# Side-chain swaps in a minibinder against a Bacteroidota endonuclease

The target was an endonuclease from Bacteroidota.

Target sequence: MFTVYALYSKEFDKIYVGQTSDLAQRMHYHNELSEEGWTKKYRPWIVVYTENVESRSEALKREKQLKSYRGRVFVREKVAALKEAGWSPPIGG

Starting minibinder: MSKKELLERVEKRKLIFLQANQEYAEAVAKGKKVSKKEMKKKREKFKKANKAFQKAEKEAQRRLA

In silico complex, binder last:
Amino acid sequence: MFTVYALYSKEFDKIYVGQTSDLAQRMHYHNELSEEGWTKKYRPWIVVYTENVESRSEALKREKQLKSYRGRVFVREKVAALKEAGWSPPIGG
Amino acid sequence: MSKKELLERVEKRKLIFLQANQEYAEAVAKGKKVSKKEMKKKREKFKKANKAFQKAEKEAQRRLA
């Protein structure tokens, strides 16, 4: 199982899209361990979208789609919704 | 389990994940003010919440497809 994910940097208004077989490990890398990647520069990162797919090839295809213009619009809509909710889910859901 | 119940479980797990997600990011923002032990606690809570959310999503997708 693979996760296609989108991250948002609140301080820098940056989006990052990726795919992984272990989201928690990948977030550990982006937020804490990376020393040379540009994602270190824009910490902290918050997850704003996830999607699970069964194969690596589908994950790579979805990642490419989310990196497109229309994909970035979609991710920005997710950011806006979280921002409206105060970056925390509303109670009673 | 009904369709409604499956989707309610997914939504509940998503809300728990989003809260853990926010708490982890806040700890990262505080940096060295947060102990390594507390940072690990936030990271593990994030991991567990994400795993539970993903499991609920996968089950709903499988059963409602």

Every structure and outcome here is a computed prediction, plausible but untested by measurement.

## Mutant 1: L15F and K58Y

Swapping in L15F and K58Y was predicted to be neutral, and the starting design remained the running best. In the binder's first helix, Phe15 kept the leucine's contact with target Pro89 and also reached Ile91. In the second helix, Tyr58 lay against target Met1, which the lysine had only grazed. Binder Tyr24 gained target Asn31, but binder Leu18 lost target Leu82, perhaps offsetting the added packing.

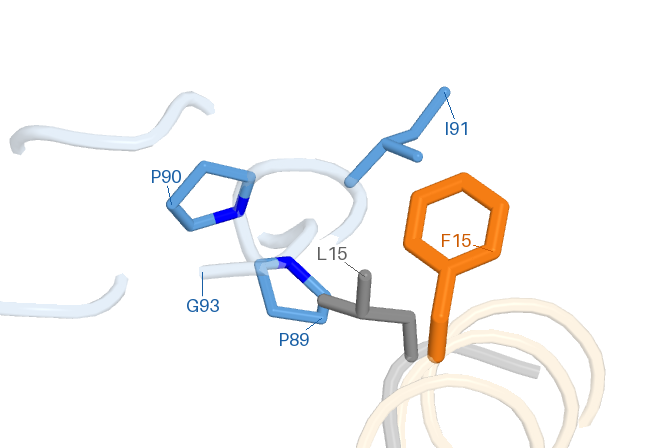
L15F near target Pro89, Pro90, Ile91 and Gly93, with the old side chain gray, the new one orange and target residues blue. In every panel, a dashed line is a polar contact in that particular model; only those that persist from model to model count as bonds in the text.

## Mutant 2: L18E and N50G

With L18E and N50G, the modelled interaction stayed about the same, and neither swap was kept. Binder Leu18 had rested on target Leu82, and binder Asn50 on target Leu23; neither replacement held a lasting contact. Binder Gln22 meanwhile picked up target Trp87. Either this compensated, or the original contacts had contributed little.

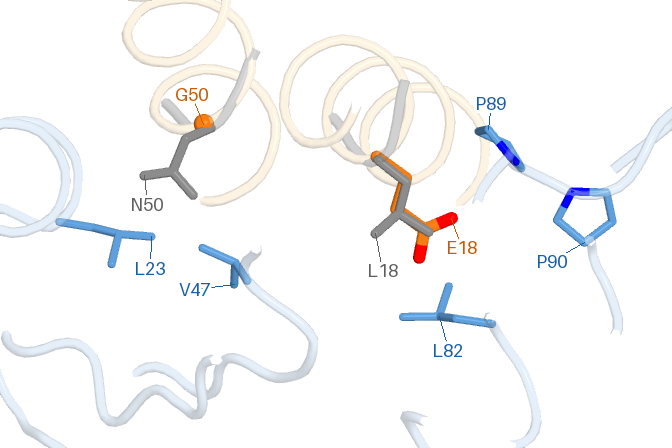
L18E and N50G with target Leu23, Val47, Leu82, Pro89 and Pro90.

## Mutant 3: Q19K and N50T

The Q19K and N50T mutant outperformed the starting design in silico and became the running best. Binder Lys19 gave up the glutamine's hydrogen bond to target Ser88, while binder Thr50 stayed against target Leu23, plausibly a good partner for its methyl group. Binder Gln22 gained target Trp87, and binder Tyr24 gained target Asn31. However, binder Phe46 lost target Ala24 and Val47, and binder Gln54 lost its hydrogen bond to target Asn52. These mixed changes did not clearly explain the gain.

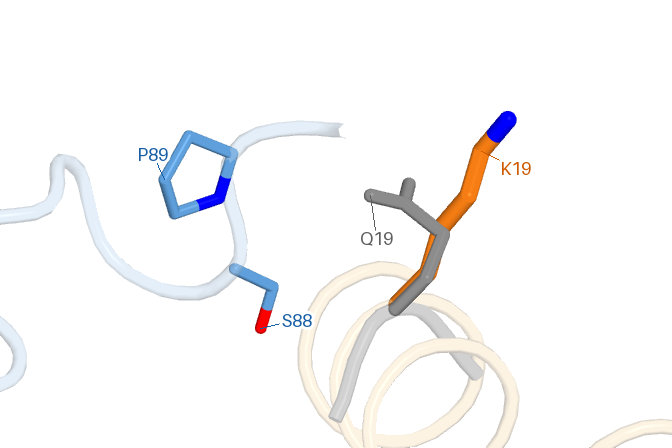
Q19K beside target Ser88 and Pro89.

## Mutant 4: F17Y and N21D

F17Y with N21D was predicted to be strongly deleterious and was discarded. The contacts gave no explanation: binder Tyr17 still met target Val47, and binder Asp21 retained both the packing against target Ile46 and Val47 and the hydrogen bond to the Val47 backbone. Placing a hydroxyl and a negative charge against this hydrophobic strand may have carried a desolvation cost, though either swap could have dominated.

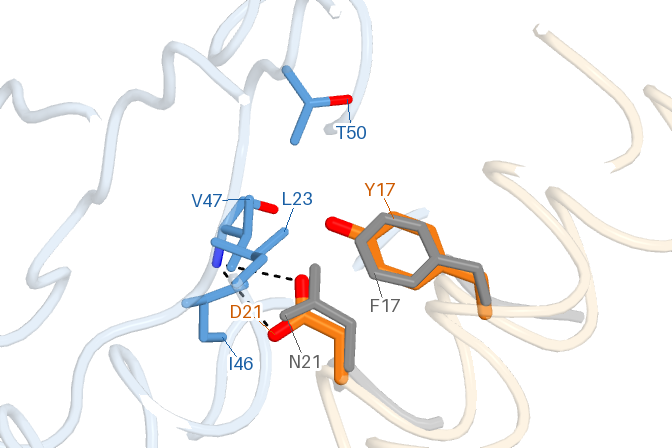
N21D and F17Y with target Leu23, Ile46, Val47 and Thr50.

## Mutant 5: Q22F and M39L

The modelled interaction got stronger with Q22F and M39L, and both entered the running best. Binder Gln22 had lain against target Ile46 and Trp87; the phenylalanine kept those and extended to Leu82, Ser88 and Pro89. Binder Leu39 met target Glu32 as the methionine had. Binder Lys19 also gained target Pro89, and binder Thr50 gained target Ala24. An aromatic ring filling a largely nonpolar patch seemed the likeliest cause, although Q22F was never tested alone.

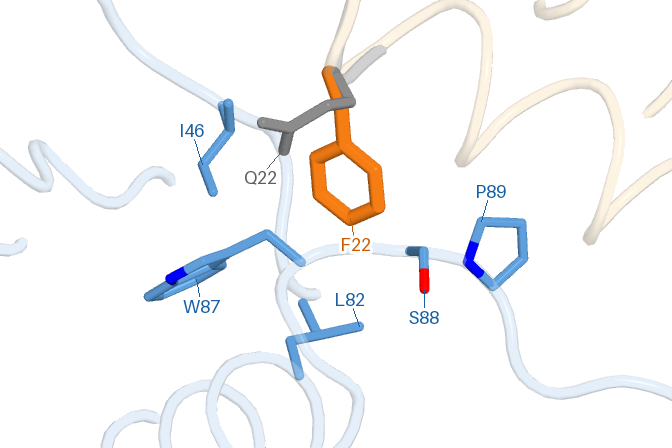
Q22F among target Ile46, Leu82, Trp87, Ser88 and Pro89.

## Mutant 6: E11S and K19W

E11S and K19W together matched the running best in silico and were not retained. Binder Ser11 dropped the glutamate's faint contact with target Gly93. Binder Trp19 covered target Ser88 as well as the Pro89 already reached by lysine. Extra bulk along this target loop apparently offered little.

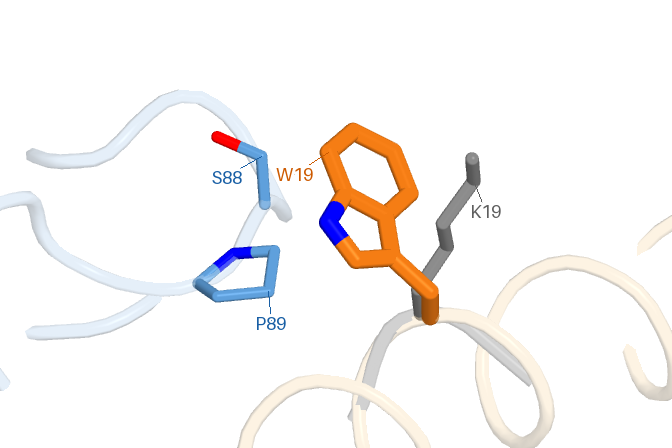
K19W next to target Ser88 and Pro89.

## Mutant 7: A29G and K58V

Combining A29G and K58V was predicted to be beneficial, giving a new running best. Binder Gly29 only skimmed target Pro44, where the alanine had sat snugly, and binder Ala25 also loosened from that proline. Binder Val58 kept the lysine's contact with target Met1 and added Asn52. A compact nonpolar group may have suited this spot better than lysine or the earlier tyrosine, but the glycine could also have helped by letting the binder settle differently.

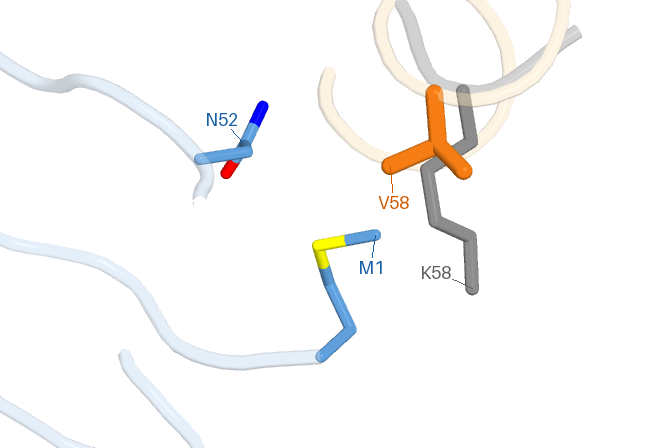
K58V beside target Met1 and Asn52.

## Mutant 8: E11L and R62L

The swaps E11L and R62L left the modelled interaction essentially unchanged, so the running best stood. Binder Leu11 made firmer contact with target Gly93 than the glutamate had, while binder Leu62 lost the arginine's glancing touch on target Met1. Both sites faced ends of the target chain, which probably offered little surface to bury.

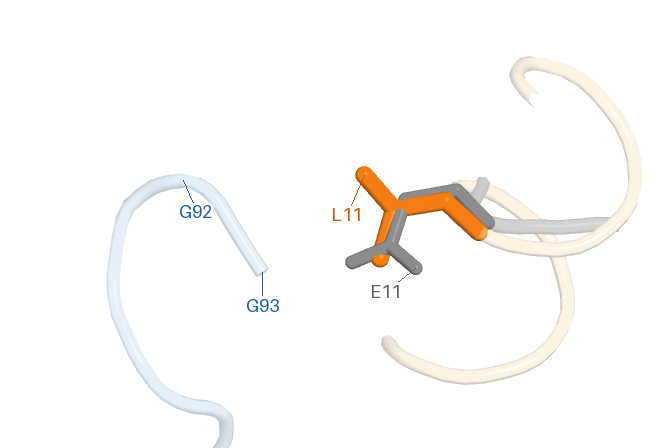
E11L near target Gly92 and Gly93.

## Mutant 9: L15W and Q54T

L15W paired with Q54T was predicted to be neutral and was set aside. Binder Trp15 preserved the contact with target Pro89 and added a hydrogen bond to the Pro90 backbone. Binder Gln54 had by now been hydrogen bonding to target Thr3 and Asn52 and leaning on Leu23; the shorter threonine hardly reached Thr3 and Asn52. A gain on one helix may have cancelled a loss on the other.

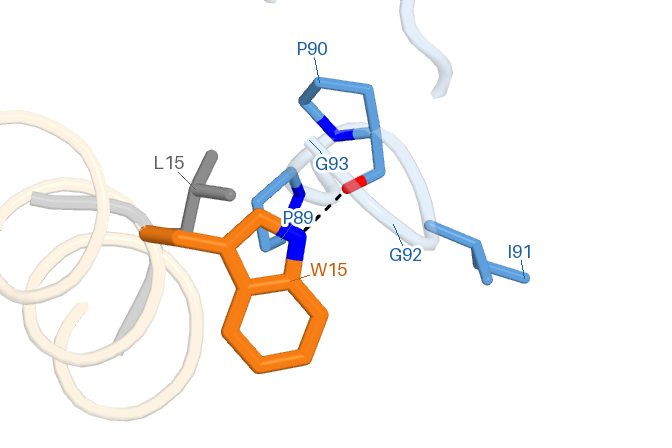
L15W alongside target Pro89, Pro90, Ile91, Gly92 and Gly93.

## Mutant 10: L18K and A25P

In silico, the L18K and A25P mutant was level with the running best and did not replace it. Binder Lys18 lay on target Pro89 as the leucine had, presumably through its aliphatic stem. Binder Pro25 pressed against target Trp45 and Ile46, which the alanine had only brushed. In exchange, binder Asn21 and Phe22 lost target Ile46, and Phe22 also lost target Leu82, suggesting that packing had merely been redistributed.

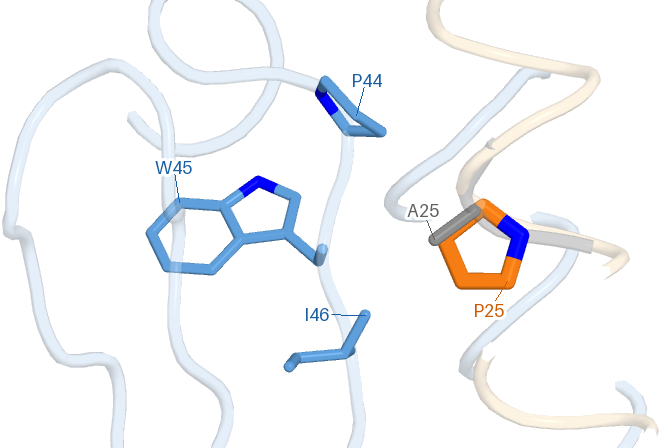
A25P with target Pro44, Trp45 and Ile46.

## Mutant 11: Q61N and R62I

Q61N and R62I made no appreciable difference to the modelled interaction, and neither was carried forward. Binder Gln61 had been marginally in reach of target Asn52, and binder Arg62 of target Met1; both replacements lost touch. This end of the second helix seemed to lie beyond the useful interface.

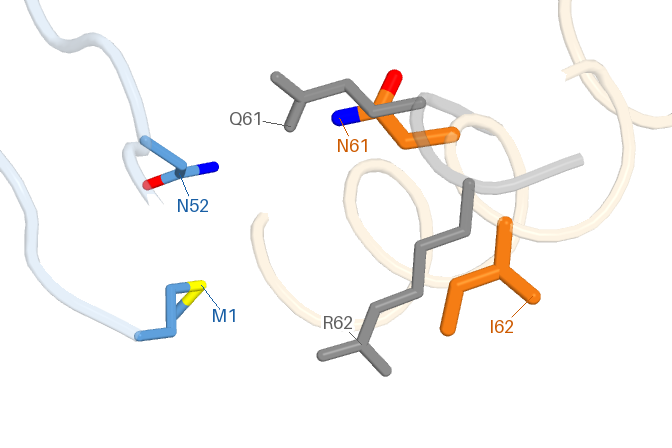
Q61N and R62I near target Met1 and Asn52.

## Mutant 12: A25V and L39R

The mutant carrying A25V and L39R underperformed the running best in silico and was dropped. Binder Val25 made closer contact with target Pro44 and Ile46 than alanine had, while binder Val28 shifted from target Pro44 to Glu32 and binder Gln54 gained target Met1. Binder Arg39 formed no salt bridge with target Glu32 and largely lost the leucine's packing there. Hydrogen bonds from binder Arg43 to target His28 and from binder Lys47 to target Gln25 also disappeared. Either swap may have nudged the second helix away from these polar partners.

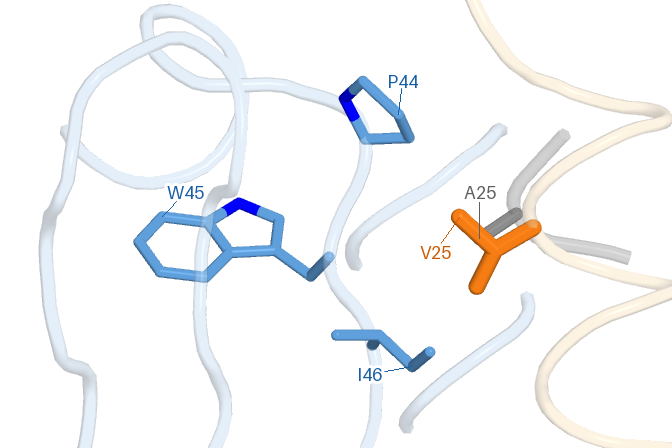
A25V beside target Pro44, Trp45 and Ile46.

## Mutant 13: K47G and E57L

With K47G and E57L the modelled interaction got weaker, and the running best was unchanged. Binder Lys47 had lain across target Ala24 and His28, hydrogen bonding to Gln25 and His28; glycine left only a trace of contact with Ala24. Binder Leu57 could not replace the glutamate's hydrogen bond to target Asn52, and binder Arg43 lost its own to target His28. These polar losses probably mattered, and glycine may also have loosened the helix.

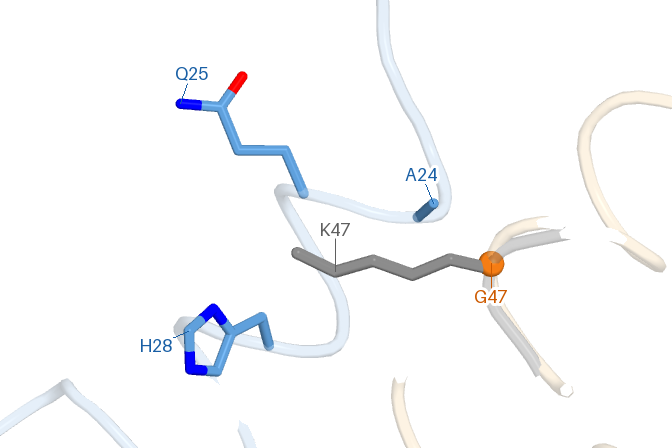
K47G opposite target Ala24, Gln25 and His28.

## Mutant 14: E11H and F46Y

E11H plus F46Y was predicted to be deleterious and was not adopted. The contacts changed too little to explain this: binder His11 grazed target Gly92 instead of Gly93, and binder Tyr46 sat against target Met27 like the phenylalanine. Since position 11 had tolerated serine and leucine, a hydroxyl in nonpolar surroundings at 46 was the more plausible liability.

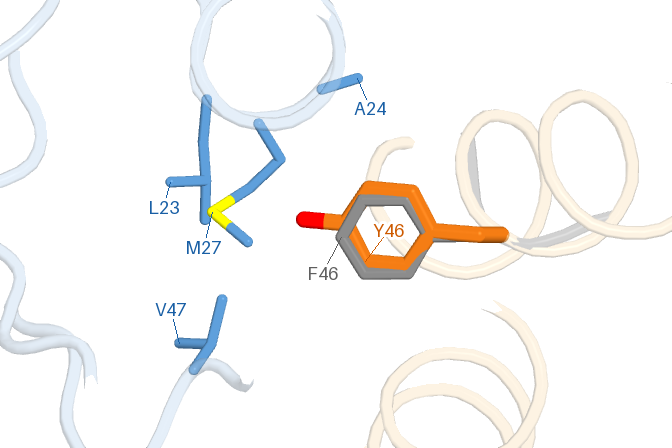
F46Y with target Leu23, Ala24, Met27 and Val47.

## Mutant 15: E11D and V58P

The modelled interaction got much weaker with E11D and V58P, which were both rejected. Binder Asp11 lost only the slight contact with target Gly93, as serine had without apparent cost. Binder Pro58 kept target Met1 but lost Asn52. Proline lacks the backbone NH that a helix needs, so distortion of the second helix was a reasonable suspect.

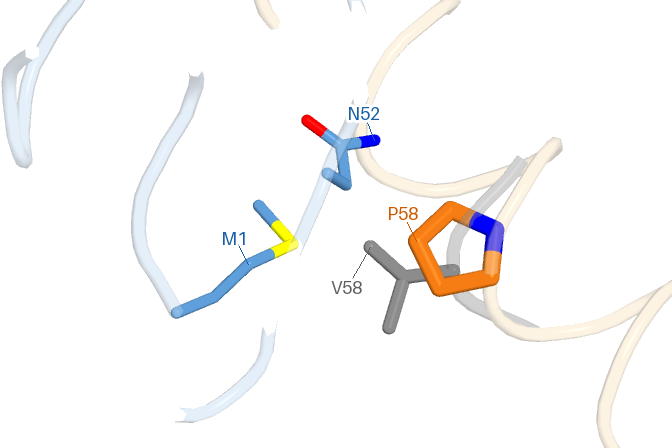
V58P near target Met1 and Asn52.

## Mutant 16: A25N and R43Q

A25N with R43Q underperformed by a wide margin in silico, leaving the running best in place. Binder Asn25 improved on the alanine's light contacts, hydrogen bonding to target Asn31 and the Trp45 backbone and nestling against Trp45 and Ile46. Binder Gln43, however, kept only the arginine's packing against target His28, losing the hydrogen bond to it and the salt bridge to Glu32. Binder Lys47 lost its hydrogen bonds to target Gln25 and His28, and binder Phe22 lost target Leu82. The broken polar network probably outweighed the new bonds.

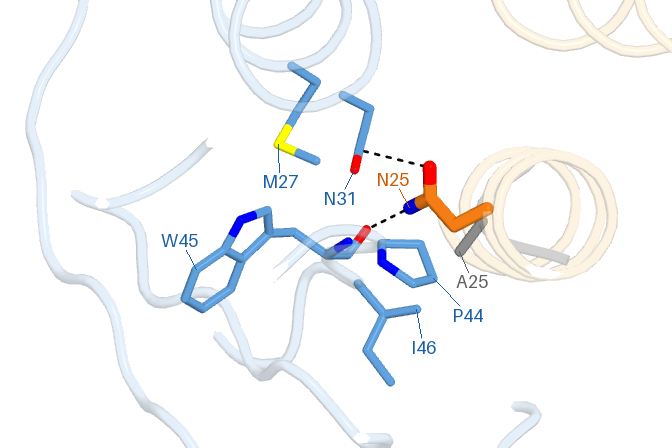
A25N among target Met27, Asn31, Pro44, Trp45 and Ile46.

## The overall best and what the target wants

Mutant 7 was the overall best, carrying Q19K, Q22F, A29G, M39L, N50T and K58V. It far outperformed the starting design in silico, with a confidently predicted interface.

Final minibinder: MSKKELLERVEKRKLIFLKANFEYAEAVGKGKKVSKKELKKKREKFKKATKAFQKAEVEAQRRLA

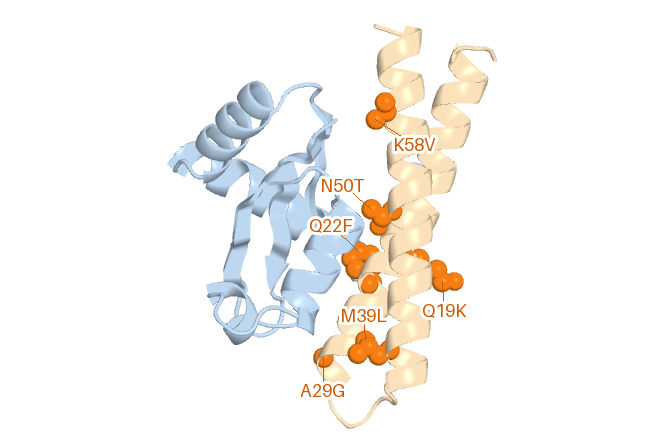
The whole final complex, with the target pale blue, the binder pale orange and side chains that differ from the start as orange spheres.

Because swaps came in pairs, individual preferences remained inferences. On the binder's first helix, the predictions favored Phe17 and uncharged Asn21 against the target's Ile46–Val47 strand, and an aromatic ring at 22 among target Ile46, Leu82, Trp87 and Pro89. Binder Tyr24 and Val28 bridged target Asn31, Glu32 and Pro44.

On the second helix, they favored long, positively charged Arg43 and Lys47 facing target Gln25, His28 and Glu32. Nonpolar surface suited binder Leu39 against target Glu32, Phe46 against target Met27, Thr50 against target Leu23 and Ala24, and Val58 against target Met1 and Asn52. Binder Gln54 and Glu57 supplied hydrogen bonds around target Asn52.

Extra bulk at binder positions 15 and 19, and changes at 18, 61 and 62, brought no predicted gain. The models argued against adding hydroxyls at 17 or 46, charge at 21 or 39, or proline at 58, and against shortening 43 or 47. They favored keeping alanine at 25, where larger residues made new contacts but always alongside losses elsewhere.